The target was a bacterial dihydrofolate reductase.

Target sequence: MRNVIYAINTTLDGCCDHIKFYPDEETMEYFMHLTRDADTFLYGRKTYQLMVPYWPDVVKNPSGDRKEDIEFAQAFDAVDKIIVFSQSLDSPEGNKTKIVRTGLQDEVLKLKQEQGKNILTGGVNIPSQLAELGLIDEYHIVVHPIVIGEGRRLFDGINLQEKLQLKLVESTVFKSGSVALRYLKQ

Starting binder sequence: MESKQEKVFKIIRKFKRKHGIDKVRPPHEFFPYSFEQIVEELKEAIKKSGDKESLEELKKVLQ

A model of the two together, with the target as the first chain:
Amino acid sequence: MRNVIYAINTTLDGCCDHIKFYPDEETMEYFMHLTRDADTFLYGRKTYQLMVPYWPDVVKNPSGDRKEDIEFAQAFDAVDKIIVFSQSLDSPEGNKTKIVRTGLQDEVLKLKQEQGKNILTGGVNIPSQLAELGLIDEYHIVVHPIVIGEGRRLFDGINLQEKLQLKLVESTVFKSGSVALRYLKQ
Amino acid sequence: MESKQEKVFKIIRKFKRKHGIDKVRPPHEFFPYSFEQIVEELKEAIKKSGDKESLEELKKVLQ
Repeated sequence: MRNVIYAINTTLDGCCDHIKFYPDEETMEYFMHLTRDADTFLYGRKTYQLMVPYWPDVVKNPSGDRKEDIEFAQAFDAVDKIIVFSQSLDSPEGNKTKIVRTGLQDEVLKLKQEQGKNILTGGVNIPSQLAELGLIDEYHIVVHPIVIGEGRRLFDGINLQEKLQLKLVESTVFKSGSVALRYLKQ
Repeated sequence: MESKQEKVFKIIRKFKRKHGIDKVRPPHEFFPYSFEQIVEELKEAIKKSGDKESLEELKKVLQ
């Protein structure tokens, strides 16, 4: 059995796409460890197209990058499998990418029955669909001490048949005043 | 042939080496801003730096 992990940053007012700040060292380390603890990523097209062209290149050409970024890049590049849910991508890049066009629930249920490390998802659209299906086991939210008043609210427009009940199992306060919250799905 | 995204990311990494690591944020799944937002952040950083070479390089890629 494998856990599906969702990790994301928000402002204090819940915005996840307009966080205009430089991430502190503790926040980057937190996400690096989540990435290192996974062997599979679940992405949509946009997240795939942003992450995959960038991070492996940092490993190959680490000139001038921050230590924290190089460590994240190494964790990212070490993943065994990337699952991309997309109807528009025609050709996978590399040997580790699988494109899935339909049956998101069935694919994820199959992955969760296998042996392995954690399954990590990121972005907004695919994680919202996974949350609607009850397929996320852990929610890792880093809340930053910023009120921005604009942008996309986390889980905006999500369509739940019933509310998702979460149990807080860990909180970590960073020196910056940001707080990492670990919630388990009940 | 390199995608527009790959070309922009190379400009970002070259710019960071030249002007400082913290000037432009890398793409992250945990900070899911769009490619368009990444480009706007890079444009702002280039303008503040006065780096005309990087500006012309970016214009060529975005045309």

Every structure and every change in binding described here was predicted by computation, and none was checked by measurement.

## Mutant 1: F30L

The predicted effect of F30L on affinity was detrimental. In the binder's loop, Phe30 had packed against target Ala7, Phe31, Phe72 and Leu120. Leucine kept the backbone hydrogen bonds to target Asn9 and touched target Ala7, Ile8 and Phe31, but no longer reached Phe72 or Leu120. The smaller side chain probably filled this hydrophobic pocket less well than an aromatic ring. The starting design was kept.

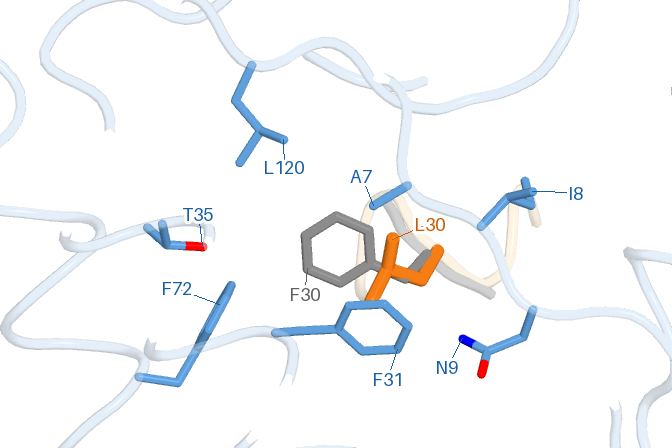
F30L, with the old side chain in gray, the new one in orange, and target residues including Ala7, Phe31, Phe72 and Leu120 in blue. In every panel, a dashed line is a polar contact in that particular model; the discussion ignores those that don't recur across predictions.

## Mutant 2: P26A, F30I

After P26A and F30I, the binder was predicted to hold the target more loosely than the starting design did. No reliable model of the complex emerged, so the new contacts were unknown. Binder Pro26 had rested on target Tyr54 and Trp55 and may have stiffened the loop, while binder Phe30 had filled the hydrophobic pocket. Either loss could have been responsible, and both mutations were dropped.

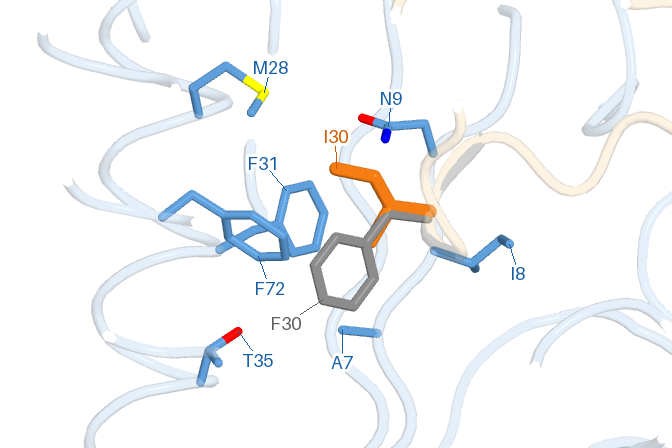
F30I among target Ala7, Asn9, Met28, Phe31 and Phe72.

## Mutant 3: K16R

The K16R mutant gained a great deal of predicted affinity. Lys16, in the binder's first helix, had only grazed target Tyr54 and Asp69. Arginine formed a salt bridge with target Asp69, and its backbone hydrogen-bonded to target Arg66. Its longer reach and broad guanidinium group probably suited the aspartate better.

Along the same helix, binder Gln5 and Arg17 gained hydrogen bonds to the backbone of target Gln49 and Ser63, respectively, and binder Ile12 met target Tyr54, although the binder's loop gave up some contacts. This mutant became the best design so far.

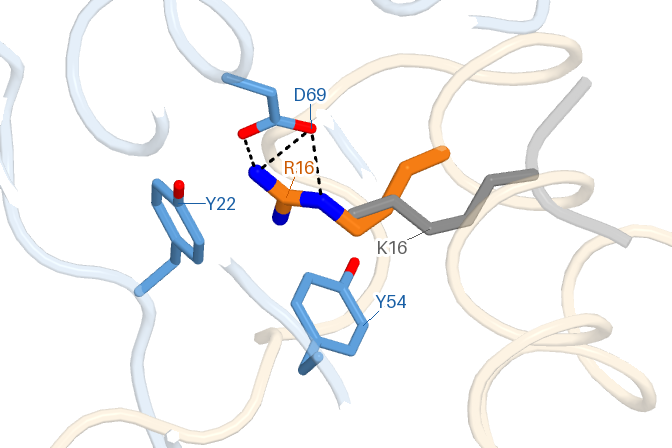
K16R beside target Tyr22, Tyr54 and Asp69.

## Mutant 4: I12M, E29S

From I12M and E29S together, no effect on affinity was expected. Binder Met12 only brushed target Tyr54, where isoleucine had packed. In the binder's loop, Ser29 lost the glutamate's hydrogen bond to target Tyr43 but still lay against that residue and target Gly122, added target Met51, and kept the main-chain hydrogen bond with target Gly123. This suggested that the backbone at position 29 mattered more than the charge. Neither mutation was carried forward.

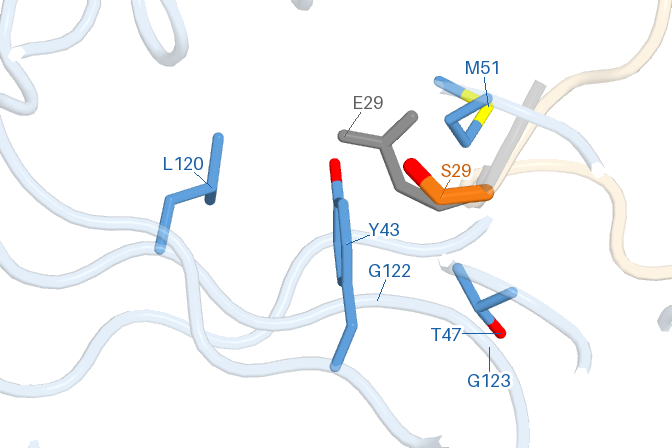
E29S with target Tyr43, Met51, Gly122 and Gly123.

## Mutant 5: R25F

After R25F, the modelled binder held the target about as tightly as the best design so far. Arg25, in the binder's loop, had hydrogen-bonded to the backbone of target His18 and Phe21 and lain along target His18, Tyr22 and Pro23. Phenylalanine could not make those bonds but still covered Tyr22 and Pro23, so nonpolar contact with this target loop seemed to be enough. Arg25 stayed.

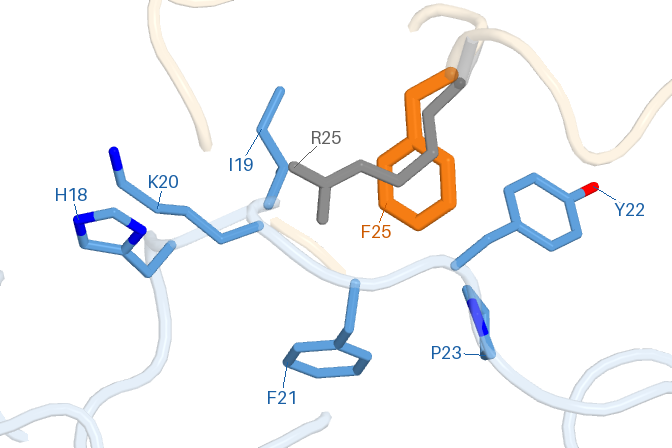
R25F next to target His18, Phe21, Tyr22 and Pro23.

## Mutant 6: Q5H, H28S, E29P

The mutant carrying Q5H, H28S and E29P kept its predicted affinity. Binder His5 lost the glutamine's hydrogen bond to the backbone of target Gln49. Binder Ser28 gave up the histidine's packing against target Met28, Trp55 and Phe72, and only skimmed target Met51. Binder Pro29 sat against target Tyr43, Met51 and Gly122 and preserved the backbone bond with target Gly123. The three original side chains appeared dispensable, though gains and losses could have cancelled. The mutations were not kept.

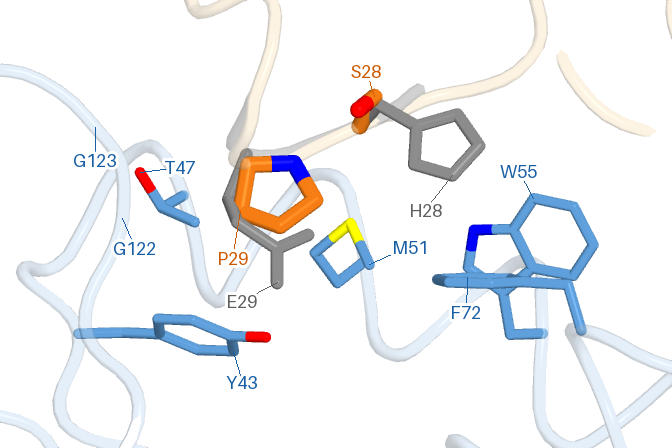
E29P and H28S with target Tyr43, Met51, Trp55, Phe72 and Gly123.

## Mutant 7: R25S

The computed effect of R25S on affinity was strongly detrimental. Serine retained a hydrogen bond to the backbone of target Phe21, but lost the one to target His18 and all the packing on target His18, Tyr22 and Pro23. The binder's first helix also lost contacts with target Tyr54, Ser63 and Arg66. Since phenylalanine had been tolerated without any such hydrogen bonds, the likely problem was serine's lack of nonpolar surface. The K16R design remained the best so far.

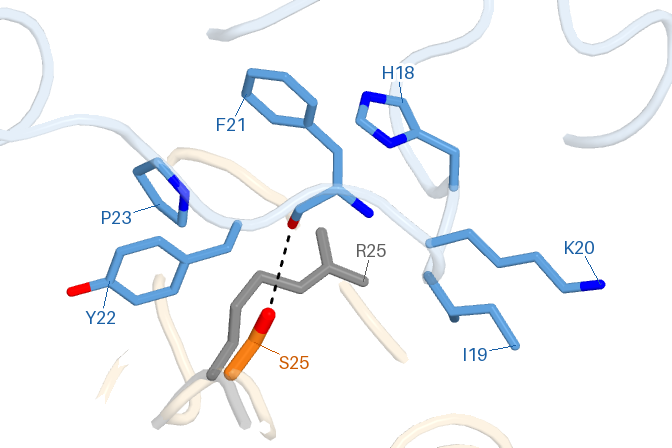
R25S beside the target stretch from His18 to Pro23.

## Mutant 8: R16W, D22M

After R16W and D22M, the binder was predicted to grip the target far more loosely than the best design so far. Binder Trp16 leaned on target Tyr54, but the salt bridge to target Asp69 and the backbone hydrogen bond to target Arg66 were gone. Binder residue 22 hardly reached target Tyr22 as either aspartate or methionine. The loss of Arg16 was therefore the likelier cause, although this mutant did not isolate it. Both mutations were discarded.

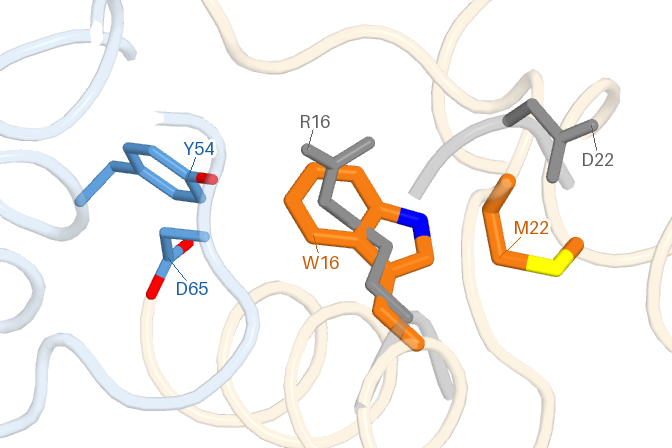
R16W and D22M with target Tyr54 and Asp65, the old binder laid onto the new pose.

## Mutant 9: E41F

The E41F mutant was expected to keep its affinity. Glu41, in the binder's second helix, had made only glancing contact with target Ile19, and phenylalanine packed against it. The pairing was chemically reasonable, and the contacts did not explain why it brought no gain. Glu41 was retained.

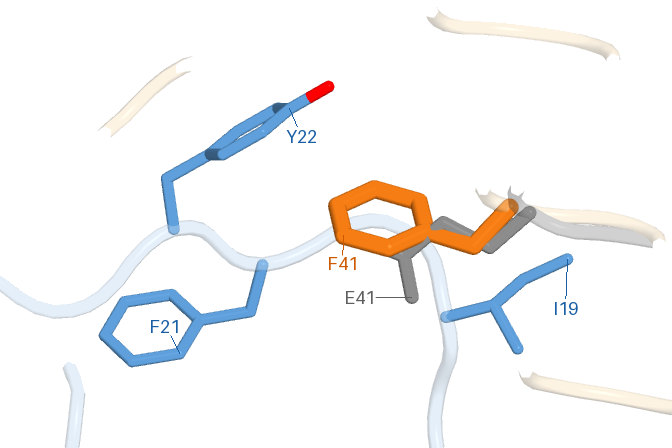
E41F near target Ile19, Phe21 and Tyr22.

## Mutant 10: E6Y, F30W

The predicted effect of E6Y and F30W on affinity was beneficial. Glu6, in the binder's first helix, had lacked a stable partner, whereas tyrosine packed against target Asp57 and hydrogen-bonded to it. Removing a negative charge near that aspartate may also have helped. Binder Trp30 kept the backbone bonds to target Asn9 and the contacts with target Phe31 and Phe72, while trading target Ala7 and Leu120 for Met28. The two contributions could not be separated, and both mutations joined K16R in the best design so far.

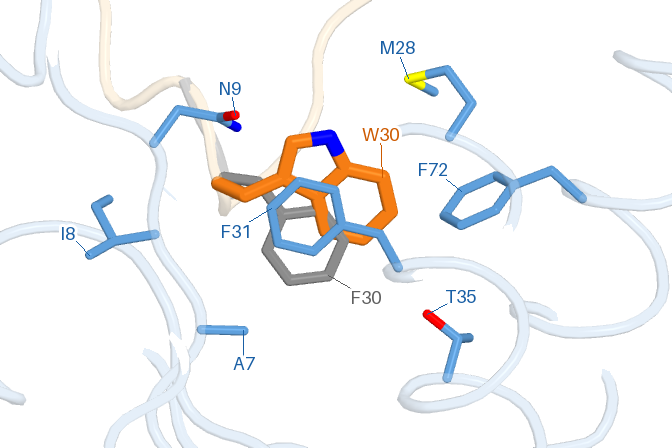
F30W among target Ala7, Asn9, Met28, Phe31 and Phe72.

## Mutant 11: R16K, P27D, W30I

With R16K, P27D and W30I, the binder's computed hold on the target was much looser than that of the best design so far. The mutant could not be placed on the target with confidence. It lacked the arginine that had paired with target Asp69, the proline that had rested on target Leu50 and Tyr54, and the aromatic ring in the pocket. An aspartate would probably sit poorly on the proline's nonpolar patch, but any of the three mutations could have contributed. None was kept.

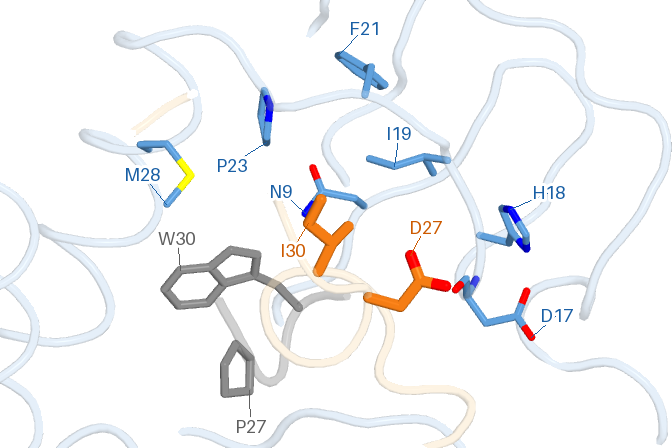
W30I and P27D laid onto the earlier design's pose, with target residues including Asn9, Phe21, Pro23 and Met28.

## Mutant 12: I21A, W30F, E40K

The mutant combining I21A, W30F and E40K lost predicted affinity. In the binder's loop, Ile21 had packed against target Arg66 and Glu68, and alanine reached only Glu68. Binder Phe30 resumed its earlier pocket contacts. In the second helix, Glu40 had scarcely met target His18, and lysine found no lasting partner. This mutant alone could not show which change was costly, and it was set aside.

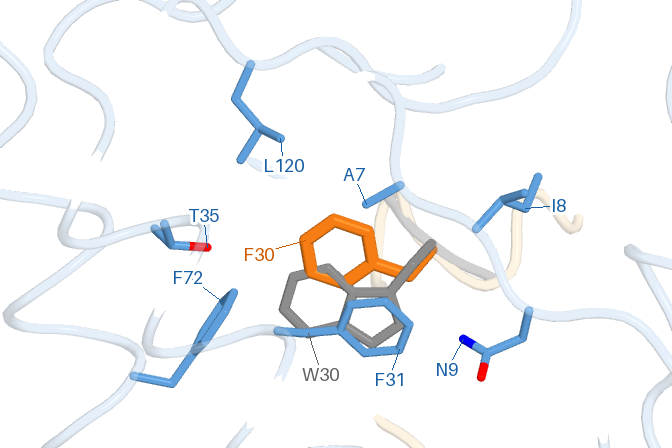
W30F with target Ala7, Asn9, Phe31, Phe72 and Leu120.

## Mutant 13: V24K, E29S

The modelled effect of V24K and E29S on affinity was severely detrimental, and no trustworthy bound structure was obtained. Binder Val24 had lain at the very edge of target Tyr22, while binder Glu29 had contacted target Tyr43, Gly122 and Gly123. E29S had been tolerated in mutant 4, so suspicion fell on V24K, perhaps through a change in loop shape. However, the surrounding sequence differed, and the contacts did not settle the matter. Both mutations were dropped.

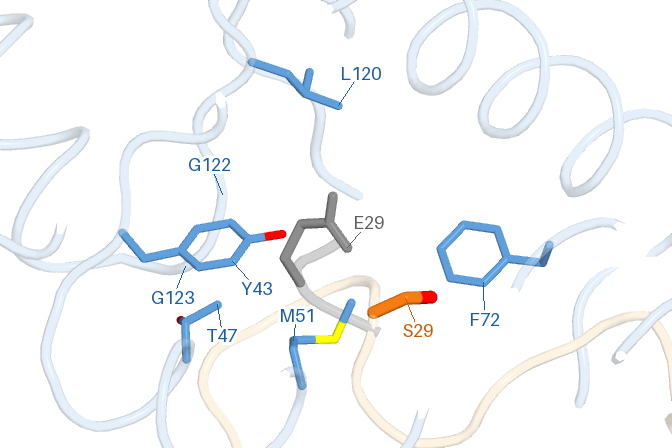
E29S laid onto the earlier design's pose, with target Tyr43, Met51, Gly122 and Gly123.

## Mutant 14: I21A

After I21A alone, the binder was expected to hold the target more loosely than the best design so far. Alanine again kept contact with target Glu68 and lost target Arg66. The larger isoleucine probably helped by covering the nonpolar stem of that arginine. This mutation could thus have accounted for the decline in mutant 12 by itself. Ile21 stayed.

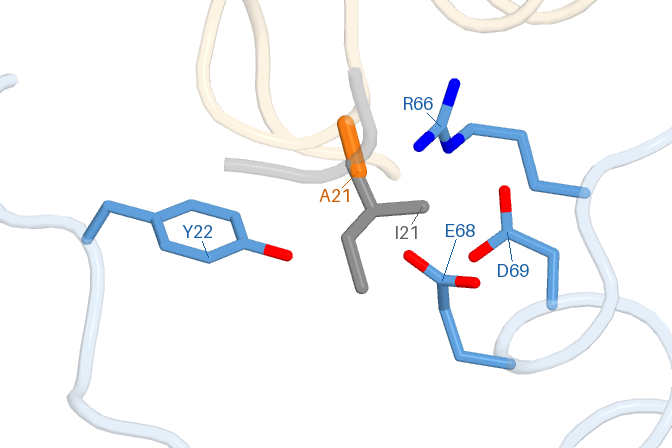
I21A beside target Tyr22, Arg66, Glu68 and Asp69.

## Mutant 15: R25P, H28S, W30F

The mutant with R25P, H28S and W30F gained predicted affinity. Binder Pro25 packed against target Ile19, where arginine had lain on target Tyr22. Binder Ser28 gave up contacts with target Trp55 and Phe72, and binder Phe30 regained target Ala7 and Leu120 in place of Met28. Nearby, binder Ile21, Glu29 and Phe31 picked up target Tyr22, Met51 and Phe21, respectively.

Proline may have steadied the loop while supplying the nonpolar contact that serine had lacked at position 25, but no mutation was isolated. All three were carried forward into the best design so far.

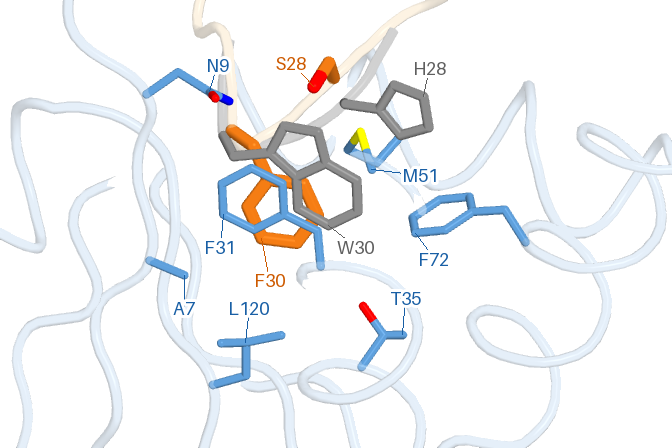
W30F and H28S with target Ala7, Phe31, Met51, Phe72 and Leu120.

## Mutant 16: R13V, P32V, E41W

The predicted effect of R13V, P32V and E41W on affinity was heavily detrimental, and the binder's placement was too uncertain to read new contacts. Binder Arg13 had formed salt bridges with target Asp57 and Asp65, hydrogen-bonded to the backbone of target Asn61, and lain across target Tyr54 and Val58. Valine could supply none of those polar interactions. Binder Pro32 had nestled against target Ile8, Cys16, Gly123 and Val124, and binder Glu41 had paired with target Lys20. Any of these changes might have caused the decline, and none was kept.

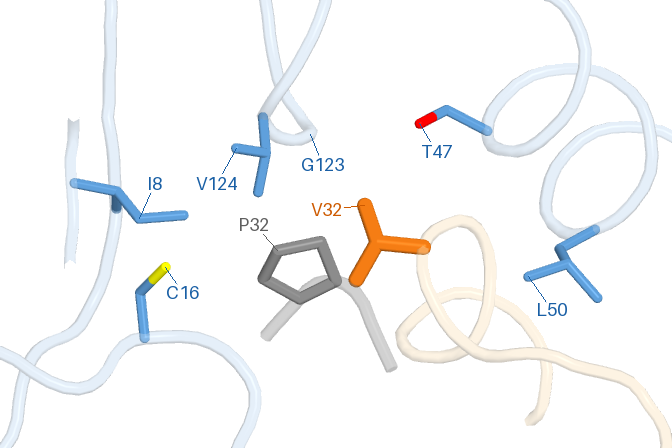
P32V laid onto the earlier design's pose, with target Ile8, Cys16, Gly123 and Val124.

## The final design

Mutant 15 was the best design overall. It differed from the start by E6Y, K16R, R25P and H28S, with position 30 back at phenylalanine. Its interface was modelled with confidence, and its predicted binding was far better than that of the starting design.

Final binder sequence: MESKQYKVFKIIRKFRRKHGIDKVPPPSEFFPYSFEQIVEELKEAIKKSGDKESLEELKKVLQ

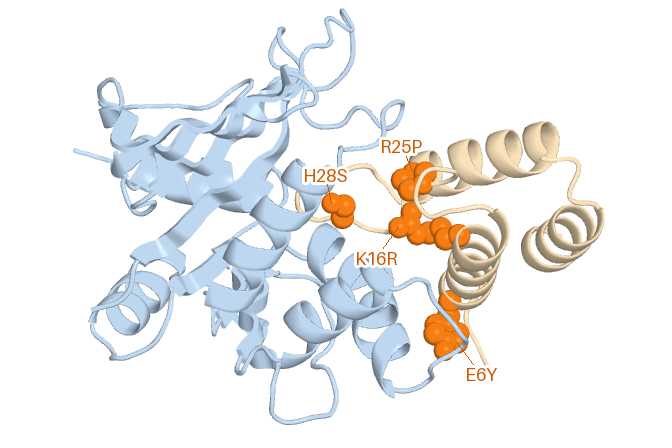
The whole final complex, with the target in pale blue, the binder in pale orange, and the side chains that differ from the start as orange spheres.

## What the predictions favored

On the binder's first helix, the predictions favored arginines at positions 13 and 16, facing target Asp57, Asp65 and Asp69. Arg16 had the clearest support, as the only single mutation to bring a gain. Binder Phe9 and Ile12 supplied hydrophobic cover for target Tyr54, and Tyr6 offered a hydrogen bond to target Asp57, though its benefit was never tested alone.

In the binder's loop, they favored an aromatic residue at position 30, filling the pocket by target Phe31 and Phe72 with its backbone bonded to target Asn9. Position 21 did better with isoleucine than with alanine, and position 25 suited side chains able to pack against the target's loop, such as proline, phenylalanine or arginine. Binder Pro26, Pro27 and Pro32 made nonpolar contacts and seemed worth preserving, although they were only replaced alongside other mutations. Positions 28 and 29 appeared more permissive, with the tolerated changes keeping the backbone bond from residue 29 to target Gly123.

The predictions argued against aliphatic residues at position 30, alanine at 21, serine at 25 and replacement of Arg16, and less certainly against lysine at 24 or the loss of Arg13. Extra hydrophobic bulk at position 41 brought no predicted benefit.